Target, a PadR family transcriptional regulator from Actinomycetes: MRERTFLILLALTPQARDGSGITRAVRELSGGAVSLRAATLYGELDRLTGCELIEVDREEAWRGRMRRYYRLDYHGAIELDRQSALRRRAAAMGGGAGAAMGGGLGAGGGSLWRILLRGLSH

Starting nanobody: QVQLVESGGGLVQAGGSLRLSCAASGFTISGYWAAWYRQAPGKEREWVAAINSDGSRTRYADSVKGRFTISRDNAKNTVYLQMNSLKPEDTAVYYCNVVRISGTGGADNYWGQGTQVTVSA

In silico complex, binder last:
């Protein structure tokens, strides 16, 4: 999973957000290192919606414009938990042999993650 | 003590129905996504169905669409799986899962002990 995709999912953990809200949250989460252009953002949002990692929460008319809000889906929460654990393990392995201790917060059964990944690509 | 306890499993003939329940204690499920998984002997555990925290969205594996219905009653702190038109291939241990994700990407992710469902031909 690309860092920008991980940050988009993470930005949606506290609340549903529209595109501008996601862009702001991703910039804040990355300490300014990741700024998403509109084309890249909406391309990722469409892909993530199609993979059922996120969903449309609502659409609102605002000052004559349509705003679409997205929220994290169940599969998105599970994938985000898996990706967080992988990133912690990778950081720990920089100092030595990695231990697959299940230090992630997700305690799913052994191969469940592979079932959830069938529709996903890095 | 956080606990999920499944019930409602048993032996049923093909074409029959069962309703599984997953009761939570020690916490409230109202902020959690919920799901059902199953594991047949010699196979990997597979996802079956999911429901969001307020019940407004459900998802189903293709193998169970139209036959199974996930629901929740947050006032009773319970998740359900209604299983209709059961087939021998539905024979498995069924597990309840609830998850809530933090702003840092970590999760409260809880599992029940499982309940056996056996569907005879």
């Amino acid at each position: 999973m690309r860092e920008r995709t991980f940050l988009i999912l993470l930005a949606l953990t506290p609340q549903a957000r529209d595109g501008s809200g996601i862009t702001r949250a991703v910039r804040e989460l990355s300490g300014g290192a990741v700024s998403l252009r509109a084309a890249t953002l909406y391309g990722e949002l469409d892909r993530l919606t199609g993979c059922e990692l996120i969903e449309v929460d609502r659409e609102e008319a605002w000052r004559g414009r349509m705003r679409r809000y997205y929220r994290l889906d169940y599969h998105g929460a599970i994938e985000l938990d898996r990706q967080s654990a992988l990133r912690r393990r990778a950081a720990a392995m920089g100092g030595g042999a990695g231990a697959a201790m299940g230090g992630g917060l997700g305690a799913g059964g052994g191969s469940l993650w592979r079932i959830l990944l069938r529709g996903l690509s890095h | 003590q956080v606990q999920l306890v499944e019930s409602g499993g048993g032996l049923v003939q093909a074409g029959g129905s069962l309703r599984l329940s997953c009761a939570a204690s020690g916490f409230t499920i109202s902020g959690y996504w919920a799901a059902w998984y199953r594991q047949a002997p010699g196979k990997e555990r597979e996802w079956v169905a999911a429901i969001n925290s307020d019940g407004s969205r459900t998802r189903y594996a293709d193998s169970v669409k139209g036959r199974f219905t996930i629901s929740r009653d947050n006032a009773k702190n319970t998740v359900y799986l209604q299983m209709n038109s059961l087939k021998p291939e539905d024979t498995a241990v069924y597990y309840c899962n609830v998850v809530r994700i933090s702003g840092t990407g970590g999760a409260d992710n809880y599992w029940g002990q499982g309940t056996q469902v056996t569907v005879s031909a």

The site was a mostly helical surface around target Y74, A77, I78, L80 and D81, bordered by E52, E55, R71, L72 and D73. Binder W33, A35, Y37, A50, N97 and V99 surrounded target Y74, while CDR2 faced the charged border and CDR3 ran along the helix toward target S84. Numbering is sequential along each chain and follows no antibody scheme. All structures and binding outcomes here are computational estimates, and none was measured. Each variant was built on, and compared with, the best design so far, called the reference.

S56D scored about the same as the starting design. In CDR2, the serine's hydrogen bond to target R71 became a salt bridge. The added attraction may have been offset by the cost of stripping water from a charged group. S56 was retained.

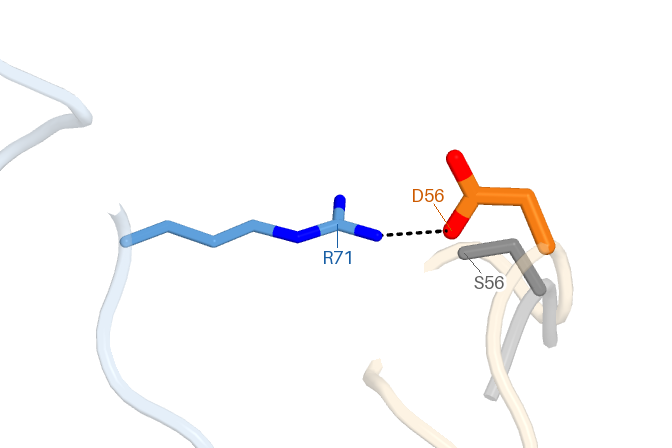
S56D beside target R71, with the old side chain in gray, the new one in orange and the target in blue. Dashes in these pictures mark polar contacts in a single prediction; the description keeps to bonds found in a majority of the models.

W33F/A35D, both in CDR1, was strongly disfavored by the calculation, which found no reliable binding arrangement. Binder W33 had rested against target L72, D73, Y74 and A77, and binder A35 against target Y74. A smaller ring and a carboxylate crowded against an aromatic side chain could each have been costly, and the pair was dropped.

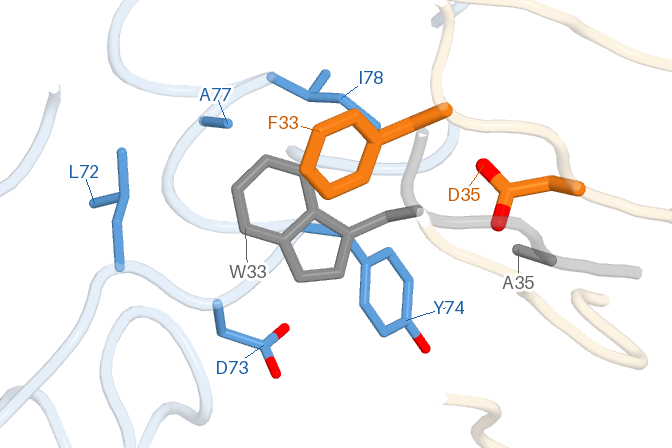
W33F/A35D with target L72, D73, Y74, A77 and I78.

G106S was computed to be favorable and became the reference. This CDR3 glycine had only grazed target D81, S84 and R88, whereas the serine hydrogen-bonded to R88. The backbone of binder A107 also gained a hydrogen bond to target D81, suggesting that a small polar side chain helped settle the loop against the helix.

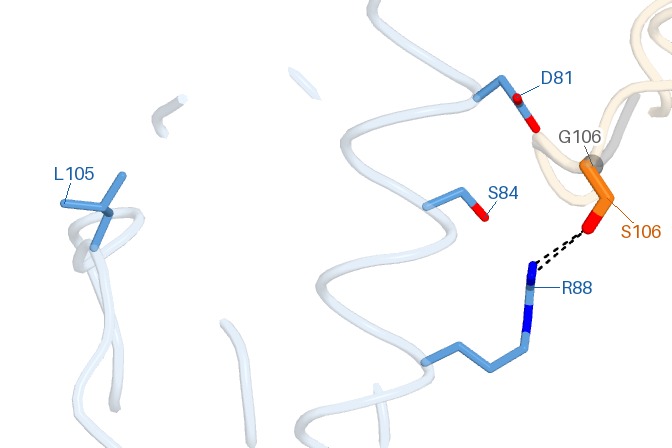
G106S with target D81, S84, R88 and L105.

R57E/S106Y scored far below the reference and gave no dependable model of the complex. Binder R57 in CDR2 had formed a salt bridge with target E55 and hydrogen bonds to the backbone of target V56 and D57. Glutamate would put a like charge beside E55, although the simultaneous replacement of the serine bonded to target R88 left the cause uncertain.

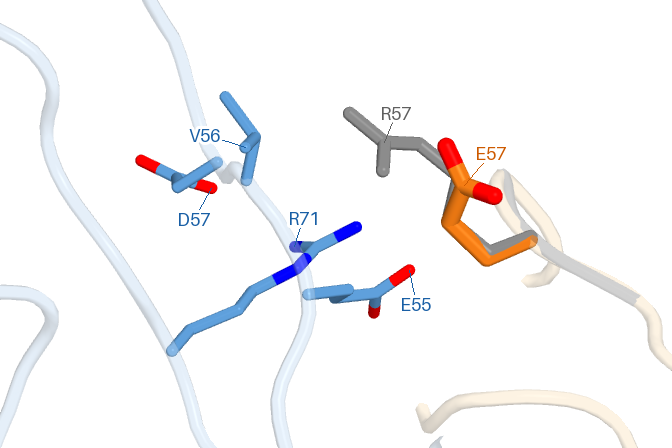
R57E laid onto the earlier pose, with target E55, V56, D57 and R71.

V99W/G105K, in CDR3, was predicted to destabilize the complex severely, and its placement could not be trusted. Binder V99 had lain against target I78, probably with little room for an indole. Binder G105 had skimmed target L10, L80, D81 and S84, where a long charged chain might also have fitted poorly.

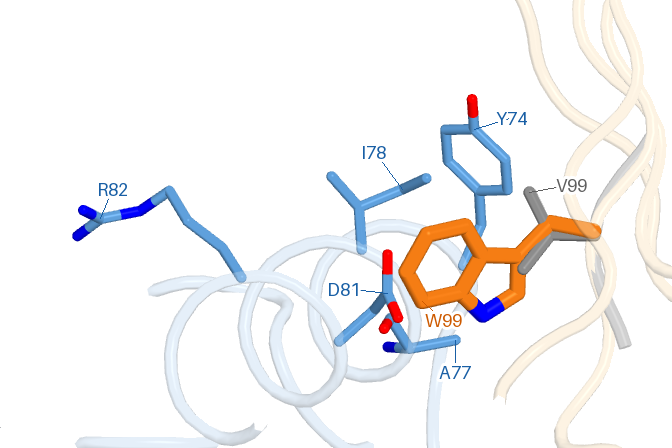
V99W laid onto the earlier pose, with target Y74, A77, I78, D81 and R82.

T104N/S106L left the modelled interaction essentially unchanged and was not kept. CDR3 position 104 made only glancing contact with target L10 and S84 as either residue. Leucine at 106 gave up the hydrogen bond to target R88 but leaned against S84 and R88, apparently an even trade.

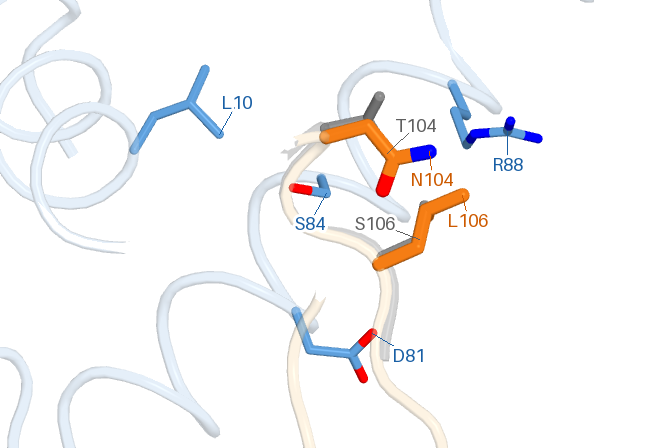
T104N/S106L with target L10, D81, S84 and R88.

A50S/G103Y scored above the reference and replaced it. CDR2 position 50 stayed against target Y74. In CDR3, where glycine had hardly reached target L10 and T13, tyrosine nestled against L10, A11, P14 and L29, and its backbone hydrogen-bonded to T13. Binder W47 gained contact with target Y74 and binder N109 bonded to target D81, while binder I101 left target T13 and binder A107 lost its bond to D81. Covering a largely nonpolar patch was the likeliest source of the gain, though neither replacement was tested alone.

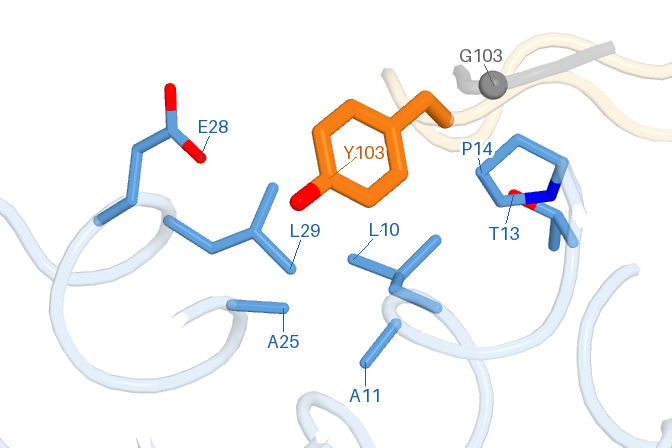
G103Y with target L10, A11, T13, P14, A25, E28 and L29.

A35Q/Y103F was computed to be highly unfavorable, with no credible pose. Phenylalanine kept the ring that had covered the target L10 patch and removed only its hydroxyl. Glutamine added length and polarity where binder A35 sat close against target Y74. Crowding there seemed plausible, but a need for the hydroxyl could not be excluded.

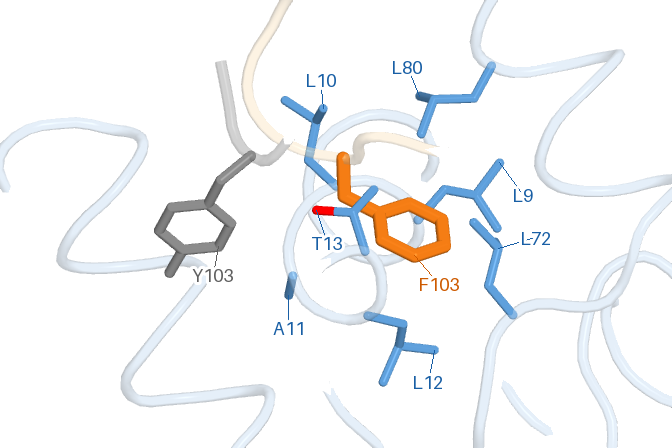
Y103F laid onto the earlier pose, with target L9, L10, A11, L12, T13, L72 and L80.

W33H/N109H scored level with the reference, which stayed in place. Histidine at 33 still met target Y74 and A77 but no longer L72 or D73, and histidine at 109 preserved the hydrogen bond to target D81. The pose shifted: binder D54 formed a salt bridge with target R71, binder I101 regained target T13, and binder W47 left target Y74. The new contacts may have compensated for the smaller ring.

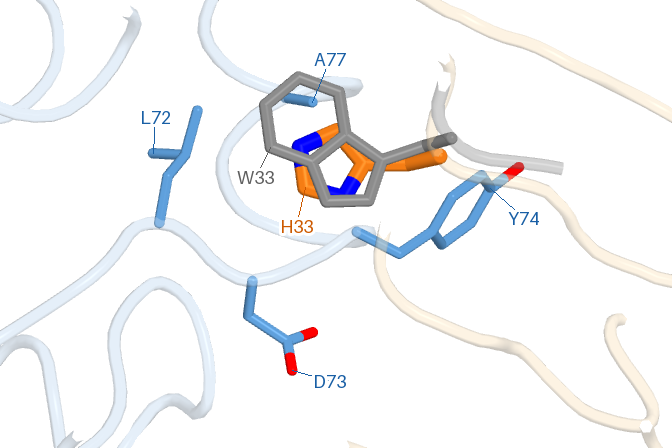
W33H with target L72, D73, Y74 and A77.

With A35G/S50D, the modelled interaction got weaker. Glycine at 35 nearly lost touch with target Y74, while aspartate at 50 put a charge against that ring. In the shifted pose, binder I101 reached target T13, but binder R57 lost its bond to the target V56 backbone and binder R59 no longer lay against target E52. Both replacements plausibly made a poorer seat for Y74, and neither was kept.

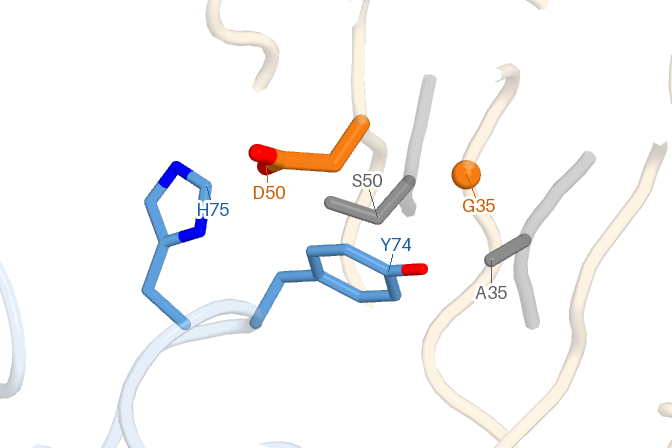
A35G/S50D with target Y74 and H75.

G105R was disfavored by the calculation. In the reference, the glycine backbone hydrogen-bonded to target S84 and R88, whereas the arginine merely brushed target L112. The binder moved, bringing its I101 onto target T13 but breaking the backbone bond from its Y103 to that residue. This single replacement suggested that the loop needed a close approach at 105, which a long cationic side chain prevented.

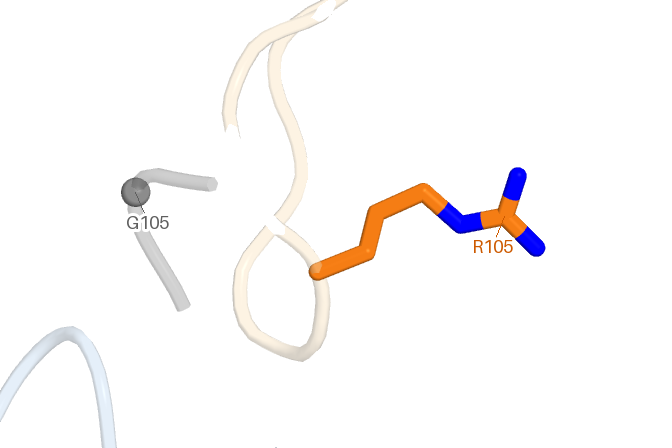
G105R, with the old binder laid onto the new pose and no target residue close enough to be drawn.

R59E/V99G was predicted to weaken binding sharply and yielded no trustworthy arrangement. Binder R59 in CDR2 had made salt bridges with target E52, E55 and D73, an acidic cluster expected to repel glutamate. Glycine at 99 also removed the side chain that touched target Y74 and I78, so the two effects could not be separated.

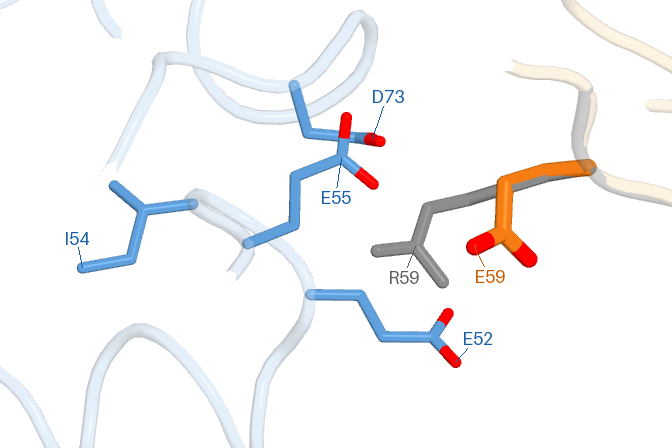
R59E laid onto the earlier pose, with target E52, I54, E55 and D73.

W33T/I101T fell far below the reference in the calculation. Threonine at 33 kept only target Y74 among the tryptophan's partners. At CDR3 position 101, isoleucine had covered target A77, L80 and D81, while threonine touched T13 and L80. Both replacements withdrew from target A77, and the lost nonpolar surface probably explained the drop.

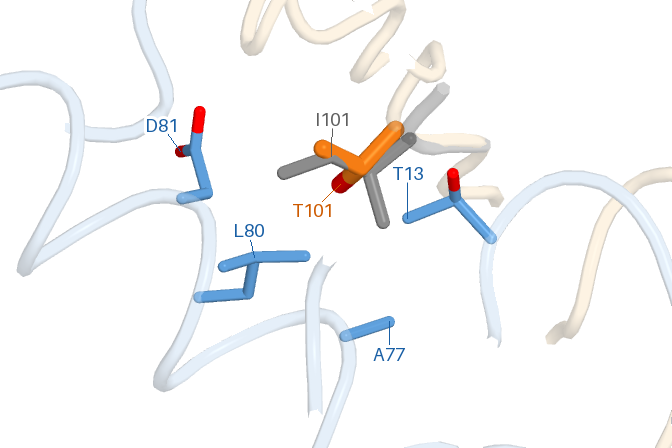
I101T, with the old binder laid onto the new pose, and target T13, A77, L80 and D81.

W33Y/S106L was predicted to stabilize the complex and became the reference. Tyrosine kept the tryptophan's contacts with target L72, D73, Y74 and A77 and added a hydrogen bond to the L72 backbone. Binder S106 had by now no consistent partner, and leucine rested against target R88. The gain came despite binder R57 losing its bond to the target V56 backbone and binder R59 its salt bridge with target E55. S106L had been part of a neutral pair earlier, which hinted at a role for the tyrosine, but the background had since changed.

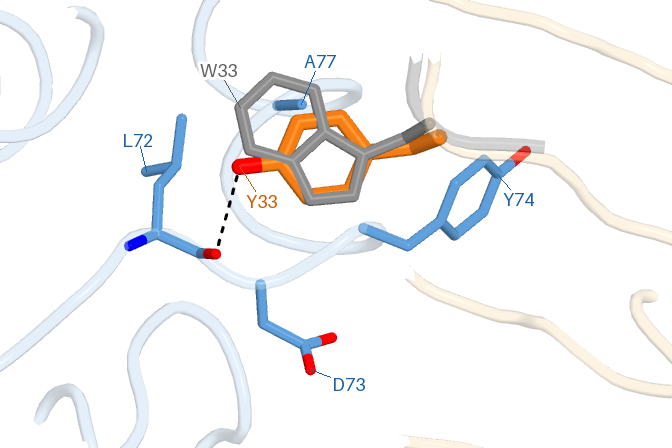
W33Y with target L72, D73, Y74 and A77.

A34F/L106Q was computed to be unfavorable and was discarded. CDR1 position 34 remained at the fringe of target Y74, while glutamine at 106 lost the leucine's hold on target R88. A new hydrogen bond from binder N52 to target E55 did not make up the difference. The lost contact may have mattered, as may extra bulk within the nanobody at 34.

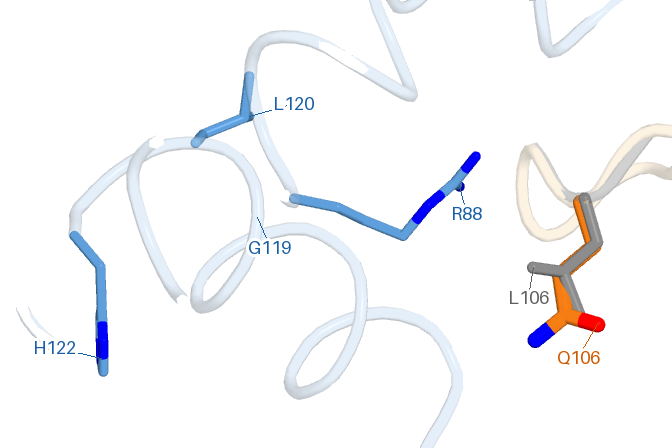
L106Q with target R88, G119, L120 and H122.

The best design carried W33Y/A50S/G103Y/G106L and scored far above the start, with a confidently predicted interface: QVQLVESGGGLVQAGGSLRLSCAASGFTISGYYAAWYRQAPGKEREWVASINSDGSRTRYADSVKGRFTISRDNAKNTVYLQMNSLKPEDTAVYYCNVVRISYTGLADNYWGQGTQVTVSA

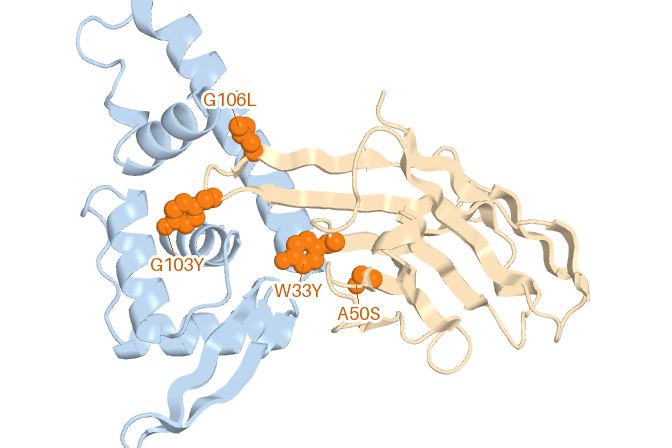
The final complex, with the target in pale blue, the binder in pale orange and the side chains that differ from the start as orange spheres.

The predictions favored a close enclosure of target Y74, with hydrogen bonds from binder Y37 and N97, small uncharged residues at 35 and 50, and valine at 99. Beside it they favored an aromatic ring at 33, with the best design's tyrosine bonding to the target L72 backbone, and isoleucine at 101 over target A77 and L80. Binder Y103 covered the patch around target L10 and, in the final model, hydrogen-bonded to target E28. Glycine at 105 and leucine at 106 suited the region of target S84 and R88, polar residues at 56 and 109 met target R71 and D81, and arginines at 57 and 59 complemented target E52, E55 and D73.

The calculation argued most directly against arginine at 105. On the weaker evidence of paired replacements, it also disfavored acids at 50, 57 or 59, departures from alanine at 35 or valine at 99, and threonines at 33 and 101.